Client: The target is the thiol:disulfide interchange protein from Marinibactrum halimedae.

Target sequence: MALSSCFLPYTHGVEVGETAPKFTLPDIHQSTSITLDSYKGKIVLVDFWASWCGPCRKSLPFFTDLKKEHANKPFEILAINLDESAEDGKDFLKKINTNYPILYAGADSNLPQKYGVEAMPTSFIIDAQGKIWLIHKGMKDNDKSVVRYHIKEALKGL

Starting binder: SLYEAQDALFDAIDEVFEALIAEYERRVAESGSEEDKRTLDALDDAYGRFMIFVRATKKRRRQAAQ

Folding the sequences together gives this model.
């Protein structure tokens, strides 16, 4: 009964229905800052990636398509870069067409731990009230349809 | 060096994962086999966990250099 608290600092993540951990991060060009809470009222997909992460390389182009599919809807994608140098992330992005904000957190960021990321990639869909709507691990072809379905469902609730 | 050897190993493991996942994605698309779907899920999970291990290893290497 009381044993669940023994796991907290380094294994605690978020569950569906909980408030998404807050952040304010610079964009990868470090010209402006973006705050998660400023997206209340929209459905937000948060993704963690790095230039050296093979499976993360596949998710970024999919998110470009997903953003296009929901053009003019209250939907945004925030892709959080975990490279040691923002330059490595920027160099990687020269090969990838993206249409959503890329934020820089850096290699020592604890945000993946706060979100409870156990594998990469993991997608977090956040509803208009800032609550976790879906936690989806992986980016296989079947996963894309699951993510699309849940974005569509979350948007209906607006 | 040790770090060069680690990176080469990470690259080799990455290549194996990419090849296996691509093969099972193709098999699932062609047959829809439930066994192949389970194998693909397991490969994807293992690959994702491997990426977490790579991140942690690179972090420890940076901290040891400071």
């Amino acid at each position: 009964m009381a044993l669940s608290s023994c796991f907290l600092p380094y294994t605690h993540g978020v569950e569906v229905g909980e408030t998404a951990p807050k952040f304010t991060l610079p964009d990868i060009h470090q010209s402006t800052s973006i705050t998660l809470d400023s997206y209340k009222g929209k459905i937000v997909l948060v993704d963690f990636w790095a230039s050296w992460c093979g499976p993360c390389r596949k998710s970024l182009p999919f998110f470009t398509d997903l953003k296009k599919e929901h053009a003019n809807k209250p939907f945004e994608i925030l892709a959080i870069n975990l490279d040691e140098s923002a330059e490595d992330g920027k160099d990687f992005l020269k090969k990838i067409n993206t249409n959503y904000p890329i934020l820089y957190a850096g290699a020592d960021s604890n945000l993946p731990q706060k979100y409870g990321v156990e594998a990469m990639p993991t997608s977090f869909i956040i509803d208009a009230q800032g609550k976790i709507w879906l936690i989806h691990k992986g980016m296989k072809d079947n996963d894309k349809s699951v993510v699309r379905y849940h974005i569509k469902e979350a948007l209906k609730g607006l | 060096s040790l770090y060069e050897a680690q990176d080469a190993l990470f690259d080799a493991i990455d290549e194996v994962f990419e090849a296996l996942i691509a093969e099972y994605e193709r098999r699932v698309a062609e047959s829809g086999s439930e066994e192949d779907k389970r194998t693909l899920d397991a490969l994807d999970d293992a690959y994702g966990r491997f990426m977490i291990f790579v991140r942690a290893t690179k972090k420890r290497r940076r901290q040891a250099a400071q």

Consultant: All structures and binding effects here are computed predictions, not laboratory measurements.

Client: Consider Asp41Glu in the binder. Does it raise, lower or preserve binding?

Consultant: It lowers predicted binding sharply. Asp41, in the binder's second helix, forms a salt bridge with the target's Lys140. Glutamate keeps the charge but is one carbon longer, and the design has no reliable pose. Charge alone is apparently not enough.

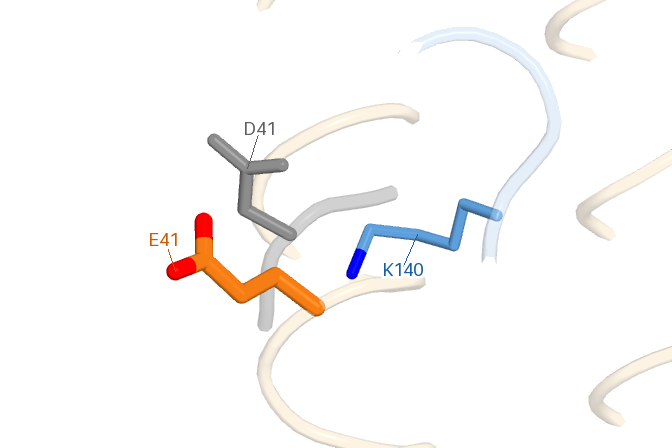
Asp41Glu beside the target's Lys140, with the old side chain gray, the new one orange and target residues blue. These views use one predicted model apiece and draw its polar contacts as dashes; the discussion ignores those that don't recur across predictions.

Client: Is the Leu40Phe variant going to bind worse?

Consultant: Yes, far worse in the prediction. Leu40, also in the second helix, rests against the target's Lys140. With phenylalanine, no convincing complex emerges, perhaps because the rigid ring fits that space poorly.

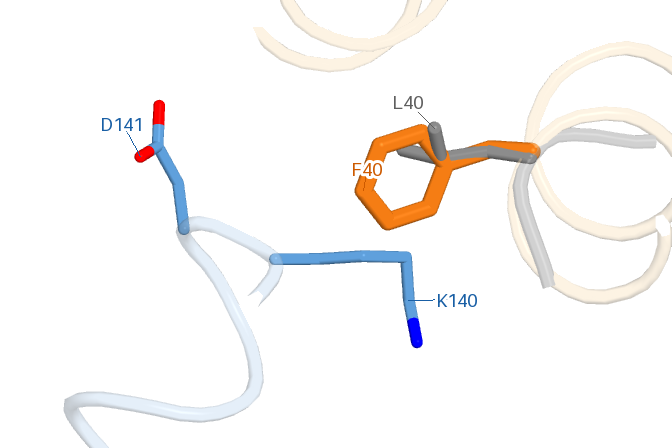
Leu40Phe laid onto the reference pose, with the target's Lys140 and Asp141.

Client: Rate Glu18Asp as a modification to binding.

Consultant: Very harmful, by prediction. Glu18, in the first helix, only grazes the target's Gly54, yet shortening it leaves the binder's placement uncertain. So faint a contact doesn't explain the loss.

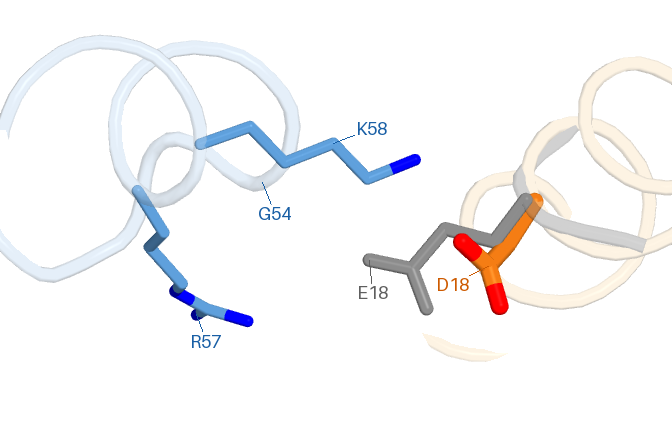
Glu18Asp laid onto the reference pose, with the target's Gly54, Arg57 and Lys58.

Client: Verdict on Arg49Gln?

Consultant: Predicted to be strongly detrimental. Arg49, in the second helix, brushes the target's Glu118 and Ala119, and the glutamine design has no dependable pose. A positive charge near Glu118 may matter even without close contact.

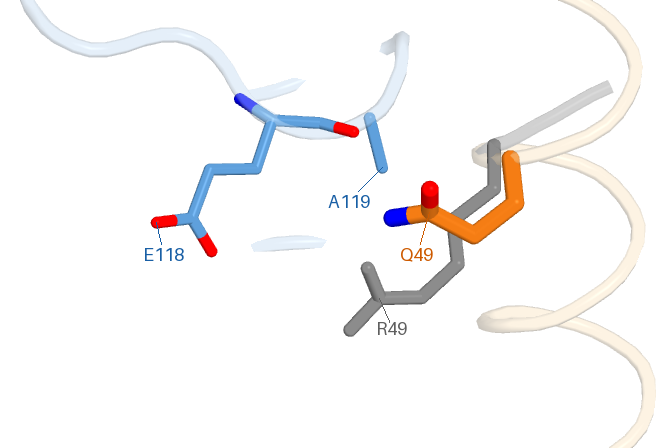
Arg49Gln laid onto the reference pose, with the target's Glu118 and Ala119.

Client: Compared with the reference, still the starting binder, does Glu25Arg improve binding?

Consultant: No, predicted binding declines steeply. Glu25, in the first helix, lies near the target's Asp141, so reversing its charge could relieve a repulsion. Instead, the binder finds no clear position. The target's neighboring Lys140 might repel arginine, but that is conjecture.

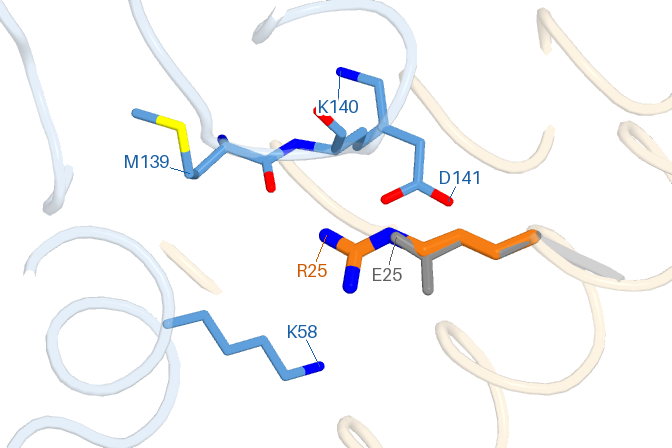
Glu25Arg laid onto the reference pose, with the target's Lys58, Met139, Lys140 and Asp141.

Client: Does binding survive Arg62Lys intact?

Consultant: No, it is expected to weaken greatly. Late in the second helix, Arg62 lies against the target's Glu84 and Ala107, hydrogen-bonds to the Ala107 backbone and forms a salt bridge with Asp108. Lysine yields no trustworthy pose. Its single amine probably cannot serve several partners as arginine's broad guanidinium group can.

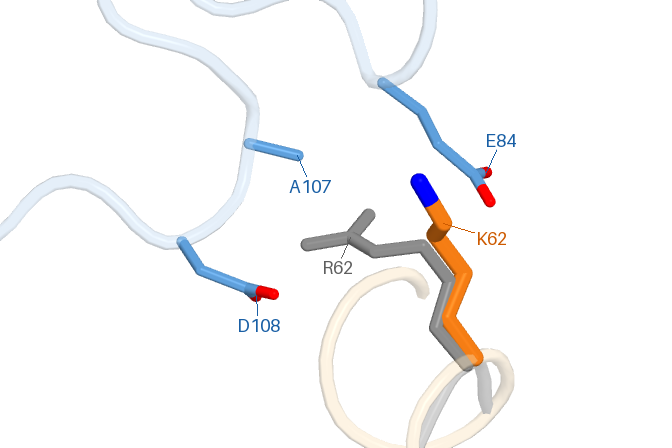
Arg62Lys laid onto the reference pose, with the target's Glu84, Ala107 and Asp108.

Client: Consider Val54Ser. Does binding rise, fall or hold?

Consultant: It falls a long way in the prediction. Val54, in the second helix, sits against the target's Trp52, and with serine the docking becomes uncertain. A small polar side chain likely covers that aromatic ring less well.

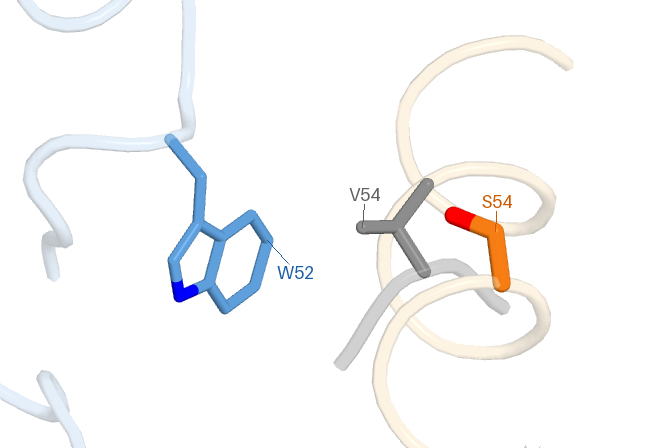
Val54Ser beside the target's Trp52.

Client: Will Met51Arg bind the target worse?

Consultant: No, it is predicted to bind better. Met51, in the middle of the second helix, contacts the target's Cys53 and Pro55. Arginine lies against Trp52 instead, plausibly gaining from the attraction between a cation and an aromatic ring.

The whole binder shifts as well. Its Tyr47 gains contact with Trp52, and its Asp44 with Pro55. At the target's Lys140, Leu40 loses contact and Asp41 trades its salt bridge for simple packing, while the binder's Glu25 no longer sits near the like-charged Asp141. The gain may come from this whole rearrangement. This design becomes the reference.

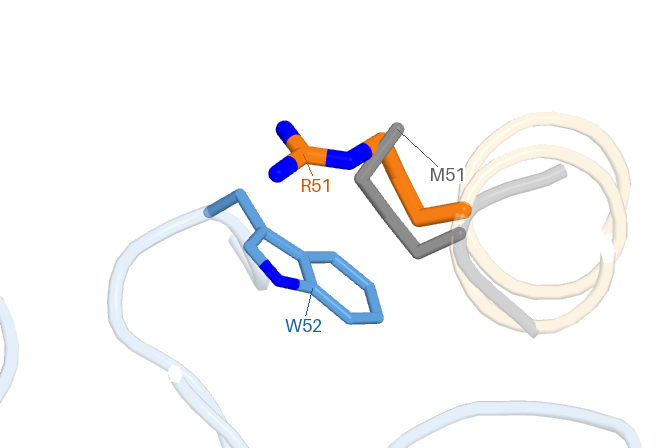
Met51Arg beside the target's Trp52, with the old binder laid onto the new pose.

Client: How would you rate Asp45Ser?

Consultant: Harmful, according to the prediction. Asp45, in the second helix, just reaches the target's Ala119, while serine makes no lasting contact. The binder's Tyr47 also leaves Trp52, and its Arg55 loses a hydrogen bond to the target's Leu82 backbone, so the damage may be indirect.

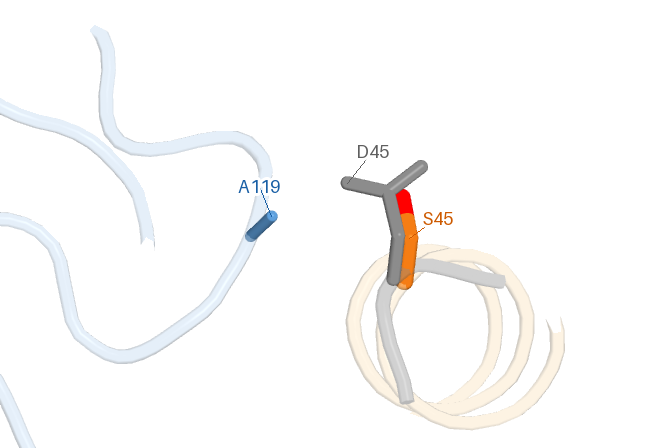
Asp45Ser beside the target's Ala119.

Client: And the verdict on Gly48Ser?

Consultant: Strongly beneficial, as modelled. In the reference, Gly48 of the second helix only skims the target's Trp52, Glu118, Ala119 and Met120. Serine nestles against Trp52, Ala119 and Met120 and hydrogen-bonds to the Met120 backbone. Nearby, the binder's Arg49 settles onto Ala119, and its Ile52 onto Glu118 and Ala119, although Arg55 loses its bond to Leu82.

A small side chain seems to fill a gap that glycine leaves open. The reference now carries Met51Arg/Gly48Ser.

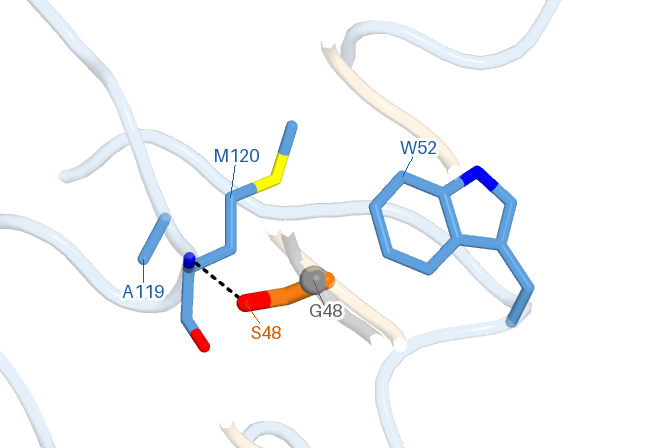
Gly48Ser with the target's Trp52, Ala119 and Met120.

Client: Against that reference, does Asp44Val improve binding?

Consultant: No, computed binding declines heavily. Both side chains touch the target's Pro55, but with valine the binder's Ser48 no longer packs against Met120. Valine branches close to the backbone and may disturb how the helix sits, one turn from that serine.

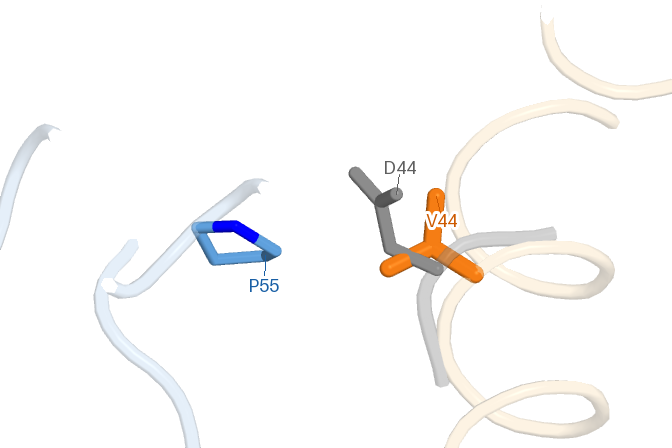
Asp44Val beside the target's Pro55.

Client: Does binding come through Ser48Pro intact?

Consultant: No, it weakens drastically in the prediction. Proline still touches the target's Met120 but loses serine's hydrogen bond and its contacts with Trp52 and Ala119. It cannot donate a hydrogen bond and tends to bend helices, either of which could contribute.

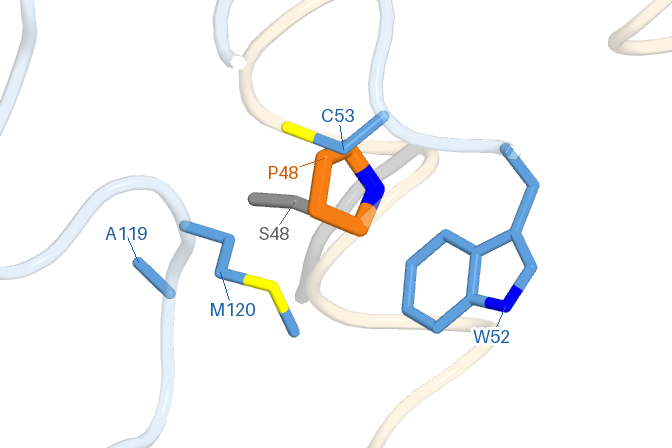
Ser48Pro with the target's Trp52, Cys53, Ala119 and Met120.

Client: Consider Arg49Tyr. Is binding raised, lowered or preserved?

Consultant: Lowered, the prediction says. In this reference, Arg49 forms a salt bridge with the target's Glu118 and rests on Ala119. Tyrosine touches both but cannot pair charges. Together with the earlier glutamine design, that suggests the positive charge matters here.

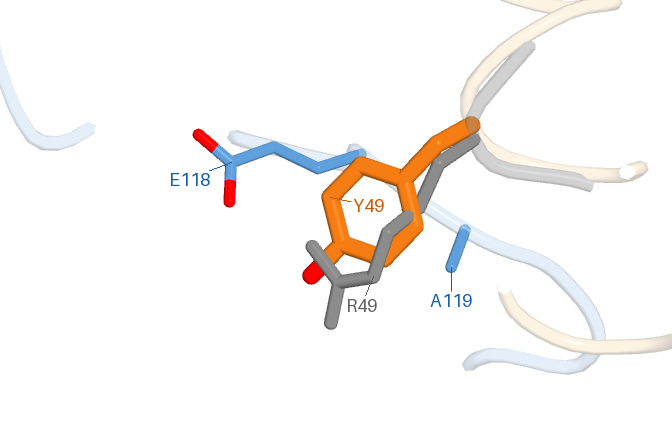
Arg49Tyr with the target's Glu118 and Ala119.

Client: Is Arg51Phe going to bind worse?

Consultant: Yes, much worse, as computed. Arginine contacts the target's Trp52, whereas phenylalanine also reaches Cys53, Pro55 and Met120, and the binder shifts. Its Tyr47 moves from Trp52 to Pro55, Asp44 moves from Pro55 to Lys140, and Ser48 loses Trp52. Its Glu25 returns near the target's Asp141.

This partly resembles the starting pose. Broader contact at one position seems to cost the neighbors their fit.

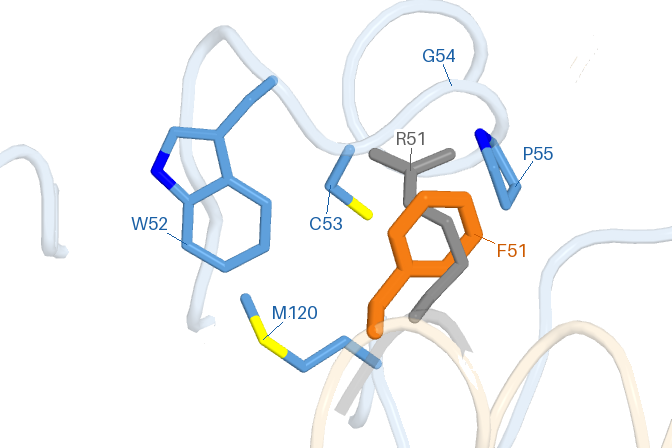
Arg51Phe with the target's Trp52, Cys53, Gly54, Pro55 and Met120, the old binder laid onto the new pose.

Client: Rate Arg51Leu.

Consultant: Most likely very harmful, going by the prediction. The reference has arginine against the target's Trp52, while leucine gives no credible pose. Hydrophobic character alone appears to be a poor substitute.

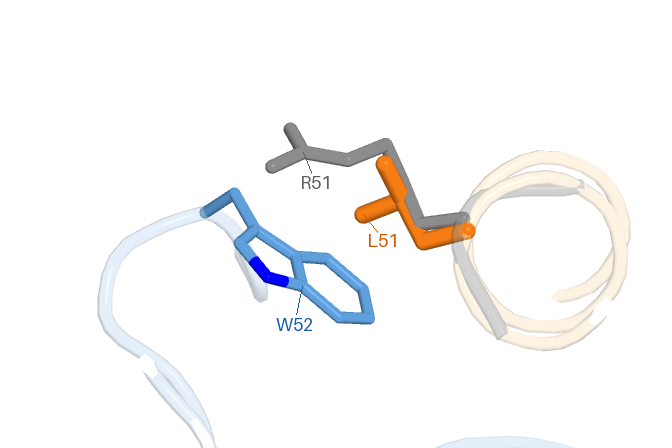
Arg51Leu laid onto the reference pose, beside the target's Trp52.

Client: Your verdict on Arg51Asn?

Consultant: Severely detrimental, as predicted binding goes. The binder again lacks a well-defined placement. Asparagine is polar but short and neutral, so it probably cannot reproduce arginine's contact with the target's Trp52.

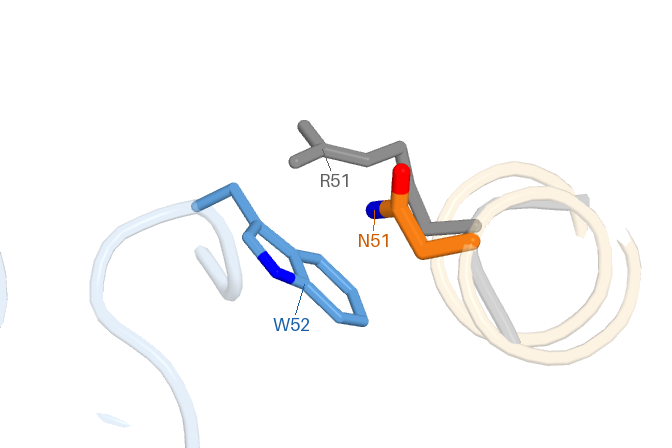
Arg51Asn laid onto the reference pose, beside the target's Trp52.

Client: Does Lys59Arg improve on the reference?

Consultant: No, predicted binding is on a par. Late in the second helix, either side chain lies against the target's Asp108 and Asn110, as one might expect of so similar a pair. The binder's Arg55 gains packing and a hydrogen bond at the target's Leu82, without clear benefit. The reference keeps lysine.

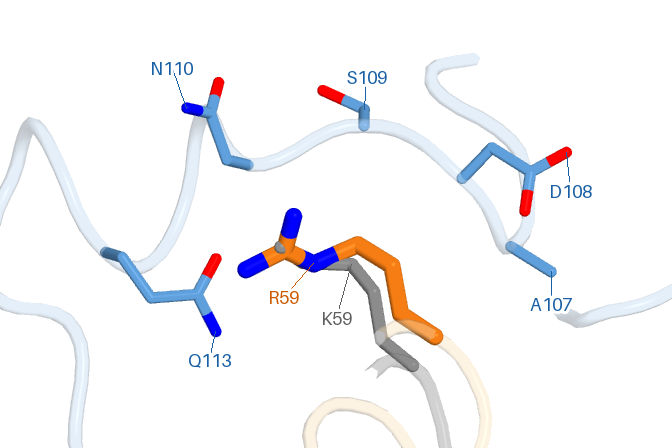
Lys59Arg with the target's Ala107, Asp108, Ser109, Asn110 and Gln113.

Client: Does binding survive Arg51Ile?

Consultant: No, it is modelled as far weaker. Replacing the arginine on the target's Trp52 with a branched, uncharged side chain leaves no reliable pose. Every alternative seen here, including the original methionine, lacks arginine's combination of reach and charge, which may be what this site favors.

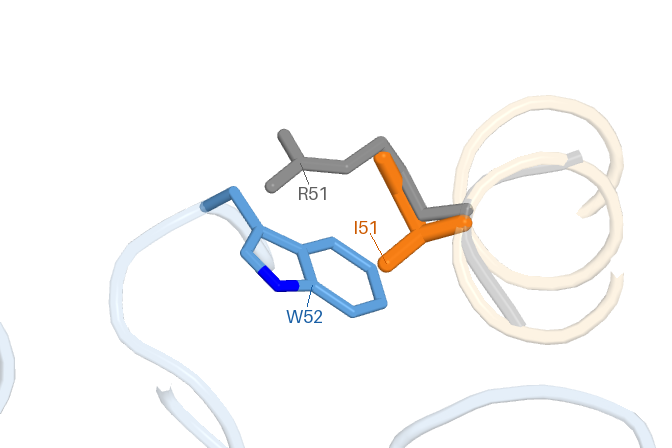
Arg51Ile laid onto the reference pose, beside the target's Trp52.

Client: Consider Lys59Gln. Does it raise, lower or preserve binding?

Consultant: It roughly preserves predicted binding. Glutamine keeps lysine's contact with the target's Asp108 and stops packing against Asn110. It adds hydrogen bonds to Gln113 and to the backbone of Asp108 and Ser109. These may merely offset the lost charge, and the mutation is not carried forward.

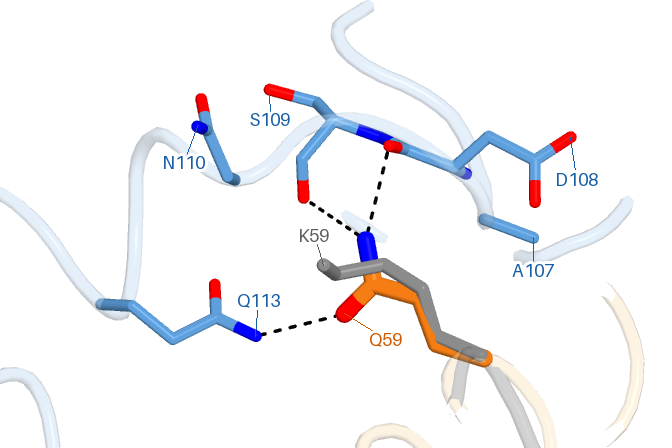
Lys59Gln with the target's Ala107, Asp108, Ser109, Asn110 and Gln113.

Client: Which design is best overall?

Consultant: Gly48Ser/Met51Arg, which is predicted to bind far better than the start and has a confidently modelled interface.

Final binder: SLYEAQDALFDAIDEVFEALIAEYERRVAESGSEEDKRTLDALDDAYSRFRIFVRATKKRRRQAAQ

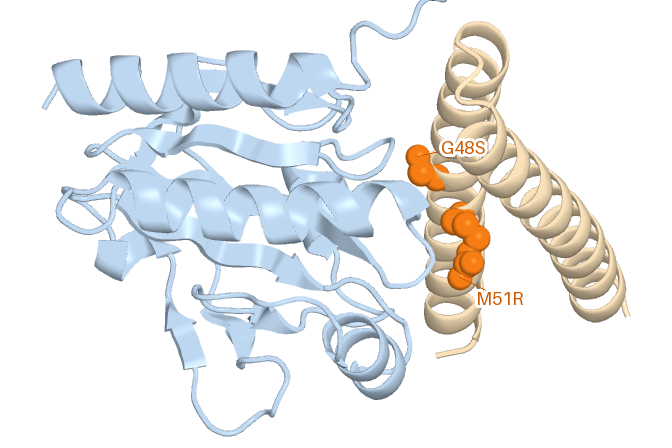
The whole final complex, target pale blue and binder pale orange, with the side chains that differ from the start as orange spheres.

Client: What does this target want from a binder?

Consultant: The predictions favor a helix laid across the target's Trp52 and its Glu118 to Met120 loop. On the binder, they favor arginine at 51, joining Tyr47 against Trp52, and a small serine at 48 that hydrogen-bonds to the Met120 backbone. Arg49 supplies a positive partner for Glu118, and Ile52 covers the loop with a hydrophobic side chain.

Farther along, the binder's Arg55 bonds to the backbone of the target's Gly106 and Ser109, though it is never mutated here. Arginine is favored over lysine at 62, where it engages Ala107 and Asp108. Position 59 accepts lysine, arginine or glutamine. At the other end, the binder's Asp41 and Asp44 rest on Lys140 and Pro55.

The predictions disfavor proline at 48, uncharged replacements at 49 or 51, valine at 44 and serine at 45. In the starting binder, they also disfavor the changes tried at 18, 25, 40, 41 and 54, some of them conservative. Extra contacts alone do not earn better predicted binding, especially when they displace the helix from its fit around Trp52.